The target is a bacterial TfoX/Sxy family protein: MSNKSEKAQFLQYVLSEVLADIDGISSRAMFGGYGIYKEGIIFAIIADEQLYFKVDQSNRSDYEQYGSHPFVYSQGKTKSTTMSYWELPADIQEDRHEIAKWVEKAYEVSKNRKKNK

The starting design is a 94-residue minibinder: SLSPEQREQLREARKKMLEHKAELERQLRAGNTNIPSGRAIQEGGKPTPNAPFWTVEQARRMLKLINKMLDKIEKGMDEDVLEDAKEVLFGMYN

A model of the two together, with the target as the first chain:
């Protein structure tokens, strides 16, 4: 009960505070978290009450400069998988001007992958 | 082109998808309406906040994602396919 309420509260915080000024944002419950979409293209996920944005070589250095790290999940006791979603730095999460830039870049990273497919 | 390590990651991902697909199909065929996620199966089949059970609609959606991903792997193995596979695995276990 409290865990479910905490997950919903964090999603609401992300939608109503972090991404409030950005048009075309939607969310969809995913298996253990949420996917966050811009204009129907996923660019971020919420897992373990943390917000992660899509990263490739074009924006990786931005995240590294803040000491961010990719999301890693376990498939069992000894195996883990590193995803191409990196934790959004707190300084960026709290900065409406910067967040818009980082959202647009993550969206473009995801959009370019879909276009190449 | 993938490194040998990346190819092994993709092969292992394919194996996990096939295993979960078979389990989802078994559950749906049995008429079950509260279906264990991949995490729940790993943890003994009981629901917890981090190991949820899915509705039929969620299970069918995962099955569709798995089938689509398996088709991509069959057509070719590259870095984009590996990244897509990691995302499907995330959904299976989280």
């Amino acid at each position: 009960m409290s865990n479910k309420s905490e997950k919903a509260q964090f999603l609401q915080y992300v939608l109503s505070e972090v991404l409030a000024d950005i048009d075309g944002i939607s969310s969809r419950a995913m298996f253990g978290g949420y996917g966050i979409y811009k204009e129907g293209i996923i660019f971020a996920i919420i897992a373990d009450e943390q917000l992660y944005f899509k990263v490739d070589q074009s924006n990786r250095s931005d995240y590294e400069q803040y000491g961010s790290h990719p999301f890693v999940y376990s498939q069992g006791k000894t195996k883990s998988t590193t995803m191409s979603y990196w934790e959004l730095p707190a300084d960026i999460q709290e900065d409406r001007h910067e967040i818009a830039k980082w959202v647009e870049k993550a969206y473009e990273v995801s959009k370019n992958r879909k276009k190449n497919k | 082109s993938l490194s040998p390590e990346q190819r092994e990651q993709l092969r292992e991902a394919r194996k996990k998808m096939l295993e979960h697909k078979a389990e989802l199909e078994r559950q749906l065929r049995a008429g079950n309406t509260n279906i264990p996620s991949g995490r729940a199966i790993q943890e003994g089949g009981k629901p917890t906040p981090n190991a949820p059970f899915w509705t039929v609609e969620q299970a069918r959606r995962m099955l569709k994602l798995i089938n689509k991903m398996l088709d991509k792997i069959e057509k070719g193995m590259d870095e984009d396919v590996l990244e897509d596979a990691k995302e499907v695995l995330f959904g299976m276990y989280n």

The site spans strands and loops of the target, with a helix contributing R113. At the start, the binder's helix 4 makes most of the contacts, lying against target M30, A47, F71, Y73 and M83 and pairing its own D84 with target R113. Binder W54, Q58 and M62 pack on target F31, while helix 2 hydrogen-bonds to the target backbone at S74 and Q75.

All structures and binding outcomes here come from computed models of the complex, not from measurement.

## Trial 1: Y93F

Binder Y93, in helix 4, packs on target Q75. As a result of Y93F, predicted affinity holds, and the starting design stays the running best. The variant cannot be placed with confidence, so its contacts are unknown, but the hydroxyl seems to add little.

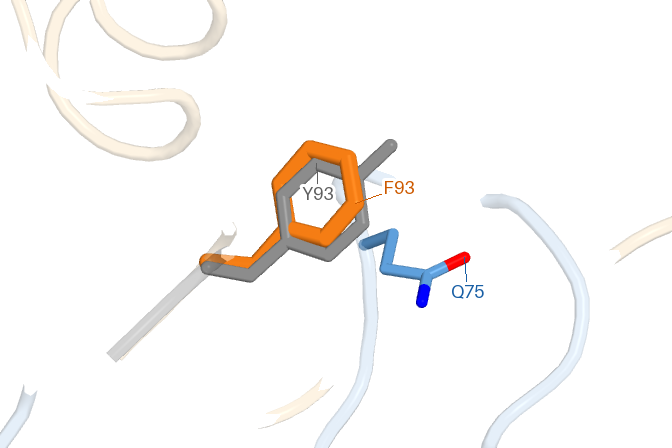
Y93F beside target Q75, with the old side chain in gray, the new one in orange and target residues in blue. Throughout, dashed lines are the polar contacts of just the one model drawn; some don't hold up in repeat predictions, and the text doesn't count them.

## Trial 2: N50A+E87N

Binder N50 is a loop residue with no steady target contact, and E87, in helix 4, packs on target M83. Predicted affinity for N50A+E87N declines from the running best, and both mutations are dropped. No reliable pose emerges, and their effects cannot be separated.

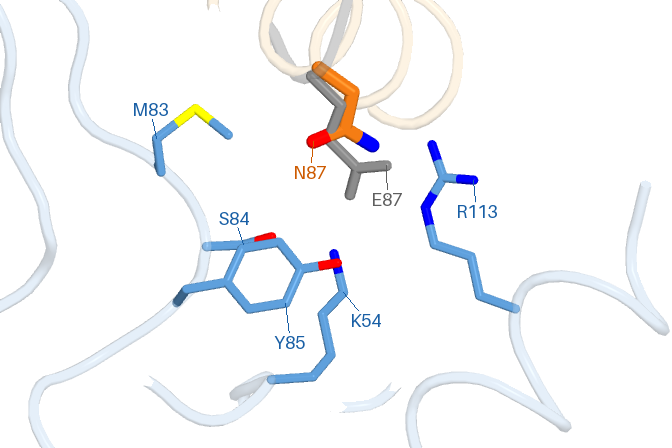
E87N with target K54, M83, S84, Y85 and R113.

## Trial 3: Y93K

Y93K replaces the binder ring that rests on target Q75 with a flexible, charged chain. Modeled binding is worse than that of the running best, so tyrosine stays. The pose is uncertain, but since phenylalanine is tolerated, the ring may be what matters.

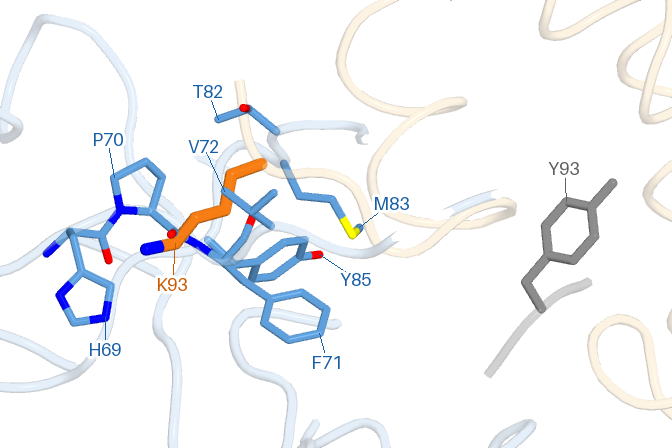
Y93K laid onto the earlier design's pose, near target F71, V72, M83 and Y85.

## Trial 4: E12D

Binder E12, in helix 1, only grazes target K79. What E12D does to predicted binding is essentially nothing, and it is not kept. D12 brushes target Q75, and binder E83 gains packing on target R113. Shortening so peripheral an acid probably leaves little at stake.

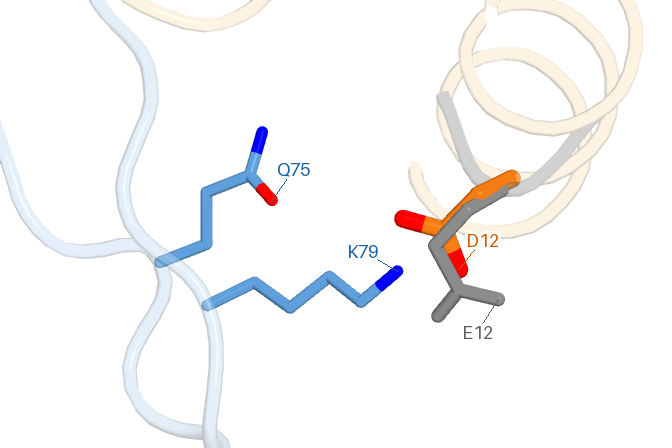
E12D with target Q75 and K79.

## Trial 5: E83S

Binder E83, in helix 4, hydrogen-bonds to target S84. Under E83S, computed affinity moves downward, and glutamate stays. There is no dependable pose to inspect, but serine may be too short to make that bond, and it removes a negative charge near target K54 and R113.

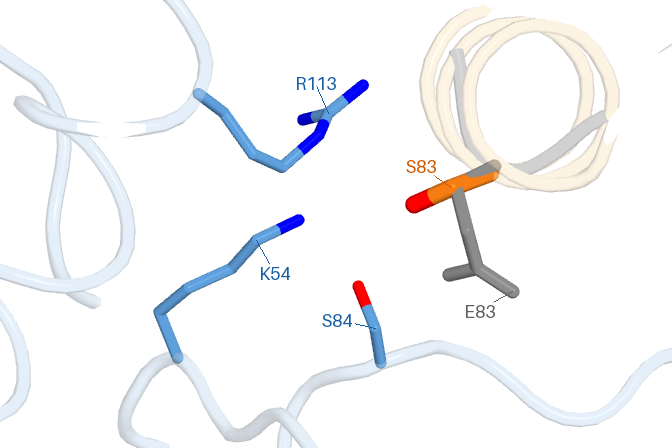
E83S with target K54, S84 and R113.

## Trial 6: E87F

E87F puts an aromatic ring where the binder's glutamate packs on target M83. The predicted hold on the target is tighter, and this becomes the running best.

F87 packs on target M30, I45, M83 and Y85, a largely nonpolar patch that likely suits a ring better than a carboxylate. Elsewhere, binder D80 gains a salt bridge with target R113, and binder R61 no longer sits close to the like charge of target R28. Binder K86 picks up target M83, while binder F90 loses M30 and M83.

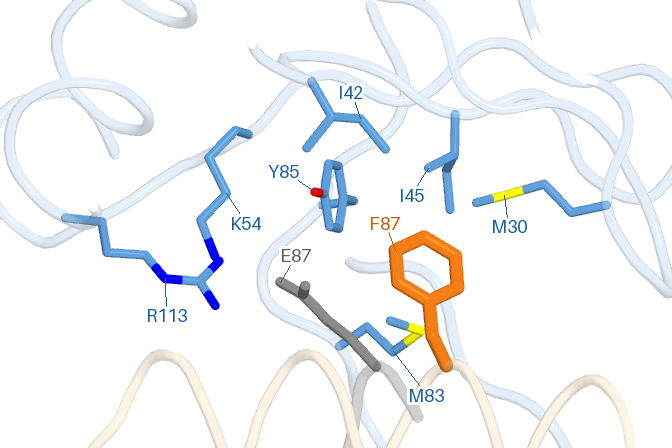
E87F with target M30, I42, I45, K54, M83, Y85 and R113.

## Trial 7: G38A+F90L

Binder G38, in helix 2, has no steady target contact. F90, in helix 4, packs on target G32, A47, F71 and Y73. As a result of G38A+F90L, predicted affinity increases, and both mutations are carried forward.

A38 also stays clear of the target. L90 keeps the packing on target F71 and Y73 and a backbone hydrogen bond to Y73, but gives up G32 and A47. Alanine may steady helix 2, or leucine may fit better beside binder F87, but neither mutation is tested alone.

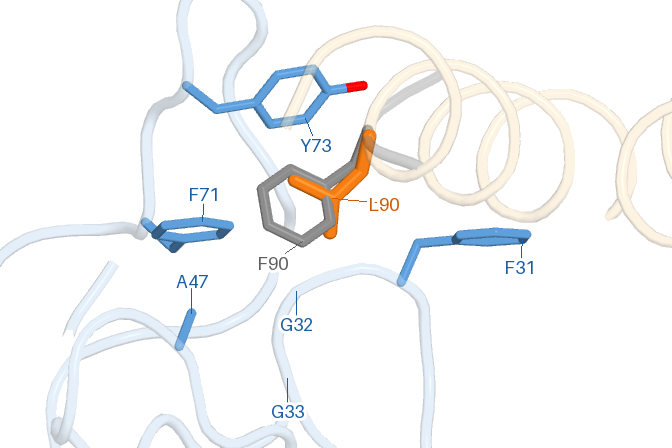
F90L with target F31, G32, G33, A47, F71 and Y73.

## Trial 8: Y93F

Y93F is now tried alongside the accepted mutations, with binder Y93 still on target Q75. Predicted affinity shows no departure from the running best, so tyrosine remains. F93 packs on Q75 too, again suggesting that the hydroxyl is dispensable in this pose. Binder E83 gains contact with target Y85, and binder W54 loses target F31.

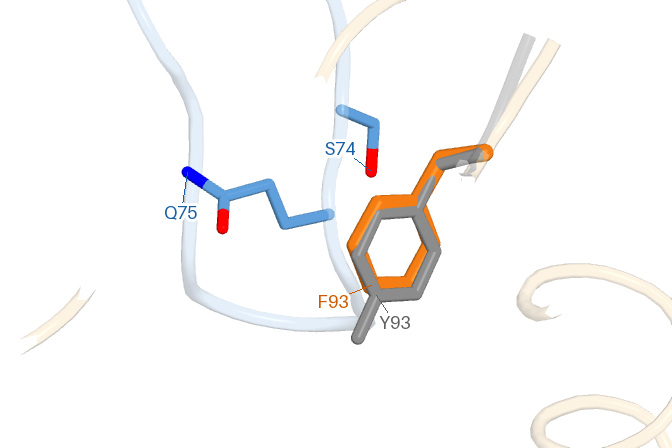
Y93F with target S74 and Q75.

## Trial 9: N94I

N94, the binder's last residue, lightly brushes target M1, G32, Y73 and S74. Modeled binding after N94I is far better than that of the running best, and the variant takes its place.

I94 packs on target M30, A47 and F71, and the pose shifts. Binder Q9 gains packing and a backbone hydrogen bond with target T81, and binder R39 forms a salt bridge with target D48. Hydrogen bonds from binder R39, Q42 and K86 to target S74, Q75 and Y73, respectively, are lost. A branched hydrocarbon probably anchors the terminus on this nonpolar surface as an amide could not, though the new pose may supply part of the gain.

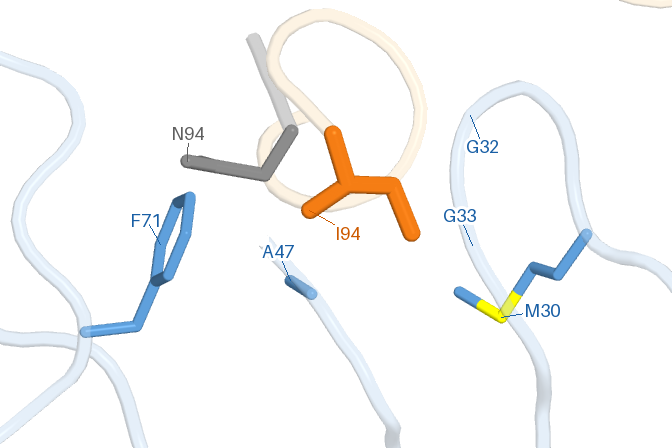
N94I with target M30, G32, G33, A47 and F71, the old binder laid onto the new pose.

## Trial 10: Y93K

In the shifted pose, binder Y93 packs on target F71 and Y73. What Y93K does to predicted binding is reduce it sharply, and the mutation is rejected. The variant's placement is again uncertain. Lysine likely makes a poor substitute for a ring lying against two target aromatics.

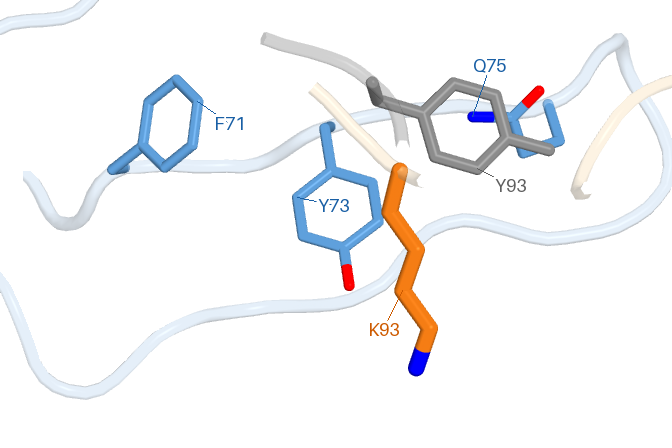
Y93K with target F71, Y73 and Q75.

## Trial 11: P49E

Binder P49, in a loop, makes a backbone hydrogen bond to target K7. Under P49E, computed affinity moves far downward, so proline stays. E49 packs on and makes a backbone hydrogen bond to target N3 instead, and its charge lies close to target E6. Binder Q9 also loses target T81. Charge repulsion and a more flexible loop are both plausible causes.

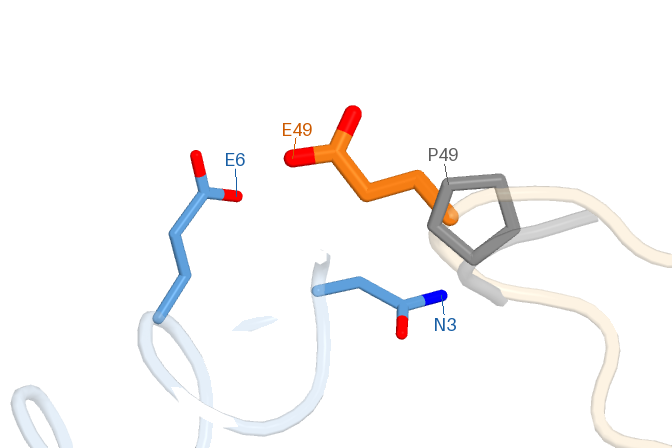
P49E with target N3 and E6.

## Trial 12: E43Y

Binder E43, in helix 2, has no steady contact with the target. With E43Y, the predicted hold is neither tighter nor looser, and the running best is unchanged.

Y43 packs on and hydrogen-bonds to target Q75, and binder R39 gains a hydrogen bond to the backbone of target V72. Target K117 pairs with binder D84 but also approaches the like charge of binder K72. These changes may offset one another, or be too exposed to count for much.

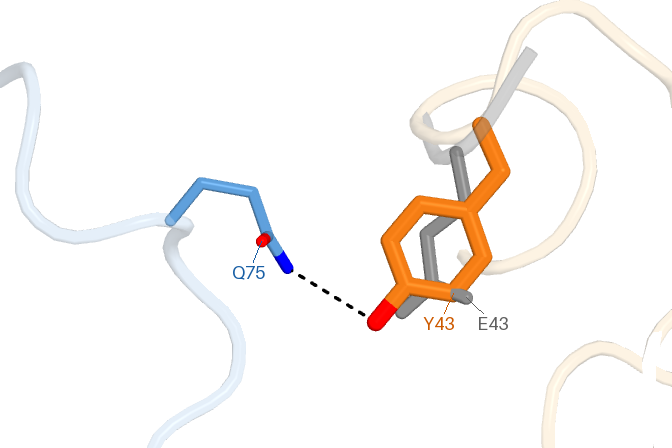
E43Y with target Q75.

## Trial 13: E5Y

Binder E5, in helix 1, makes no lasting contact with the target. As a result of E5Y, predicted affinity decreases steeply, and glutamate is retained. Y5 makes no steady contact either, but nearby binder Q9 loses its hold on target T81. The effect may be indirect, since contacts at position 5 do not explain it.

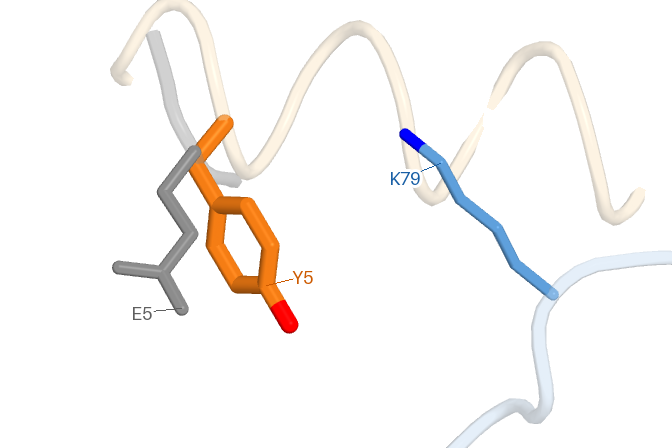
E5Y with target K79.

## Trial 14: N50F

Binder loop residue N50 now packs on target D48. Predicted affinity for N50F shows a large decline from the running best, and the mutation is discarded. F50 only skims D48. Binder I94 gains target G32, but binder Q9 loses target T81 and binder Q42 loses a hydrogen bond to the backbone of target Y73. A bulky ring may sit poorly beside the target's carboxylate.

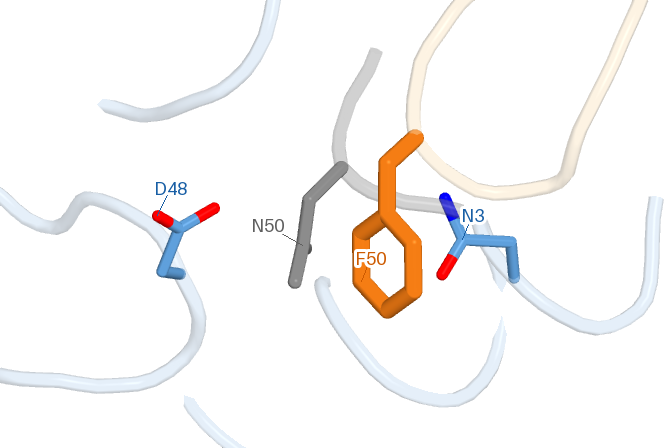
N50F with target N3 and D48.

## Trial 15: F87E

F87E restores the original glutamate where the binder's ring now packs on target M30, I42 and Y85. Modeled binding is far worse than that of the running best, so phenylalanine stays. E87 forms a salt bridge with target K54, which apparently cannot repay the lost nonpolar packing. This agrees with trial 6.

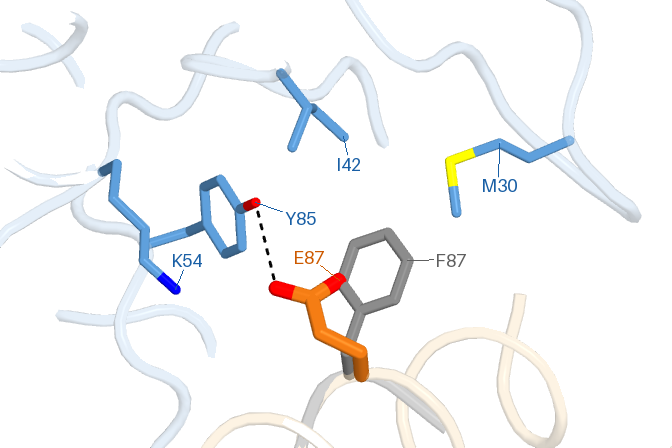
F87E with target M30, I42, K54 and Y85.

## Trial 16: N50S

N50S puts a small polar side chain where the binder's asparagine packs on target D48. What it does to predicted binding is reduce it greatly, and it is not kept. S50 hardly reaches D48. Since both larger and smaller replacements weaken this contact, asparagine's particular shape and hydrogen-bonding ability may suit the loop.

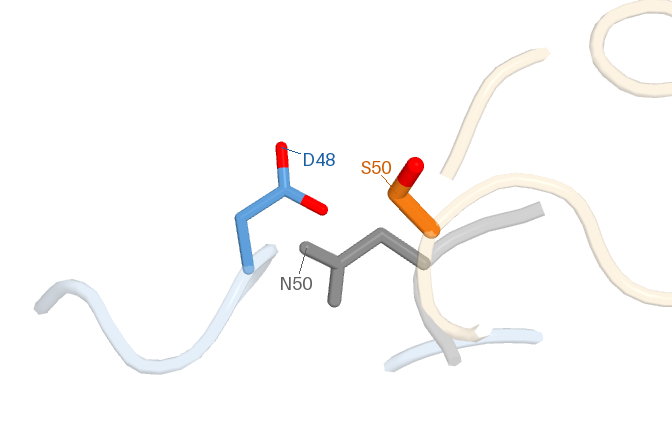
N50S with target D48.

## Trial 17: Q9T+F87M

Binder Q9, in helix 1, packs on target T81 and makes a backbone hydrogen bond to it, while binder F87 packs on target M30, I42 and Y85. Under Q9T+F87M, computed affinity moves far downward, and neither mutation is adopted.

T9 has no steady contact, whereas M87 packs on target M30, I45, M83 and Y85. Binder K86 and L90 gain backbone hydrogen bonds to target Y73, but binder R39, Q42 and P49 lose their bonds to target D48, Y73 and K7. The interface seems to rearrange, and either mutation could be responsible.

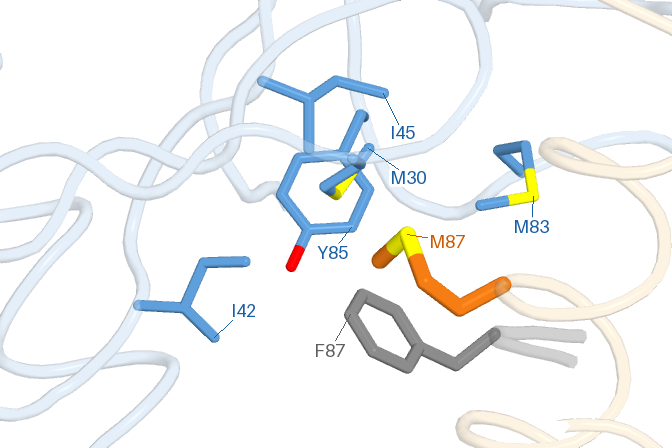
F87M with target M30, I42, I45, M83 and Y85.

## The best design

The overall best, from trial 9, carries G38A+E87F+F90L+N94I: SLSPEQREQLREARKKMLEHKAELERQLRAGNTNIPSARAIQEGGKPTPNAPFWTVEQARRMLKLINKMLDKIEKGMDEDVLEDAKFVLLGMYI

It is predicted to bind far better than the starting design, with a confidently modeled interface.

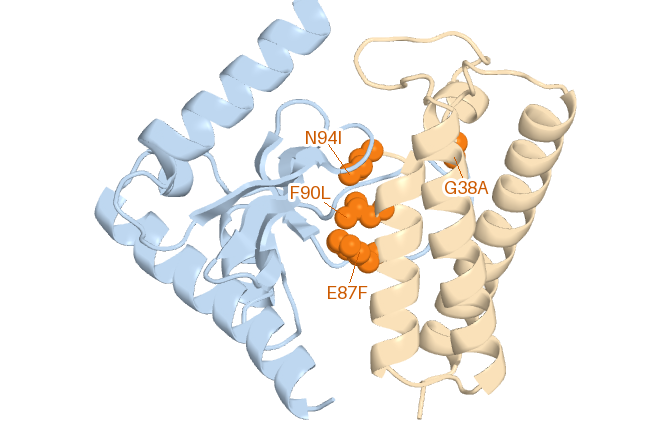
The whole final complex, with the target in pale blue, the binder in pale orange and side chains that differ from the start as orange spheres.

## What this target wants

Above all, the predictions favor a nonpolar face along the binder's helix 4 and terminus, covering target M30, I42, I45, A47, F71, Y73, M83 and Y85. Phenylalanine at binder position 87 and isoleucine at 94 have the clearest support. L89 and L90 pack between them, though L90 shares its credit with A38. Position 93 favors an aromatic ring, with phenylalanine matching tyrosine in the two trials before the pose shift.

Around that core, the models pair binder D80, E83 and D84 with target R113 and K54, and binder R39 with target D48. Binder W54, R61, M62 and L65 enclose target F31. Of these residues, only E83 is tested by mutation. The predictions also favor keeping binder P49, N50 and E5, and the contact between binder Q9 and target T81 disappears in several of the variants predicted to be weakest.

They disfavor glutamate at binder positions 49 and 87, lysine at 93, serine at 83, phenylalanine or serine at 50, and tyrosine at 5. Extra contacts at the rim, such as those of binder Y43, bring no predicted gain, and a salt bridge at 87 is a poor trade for nonpolar packing.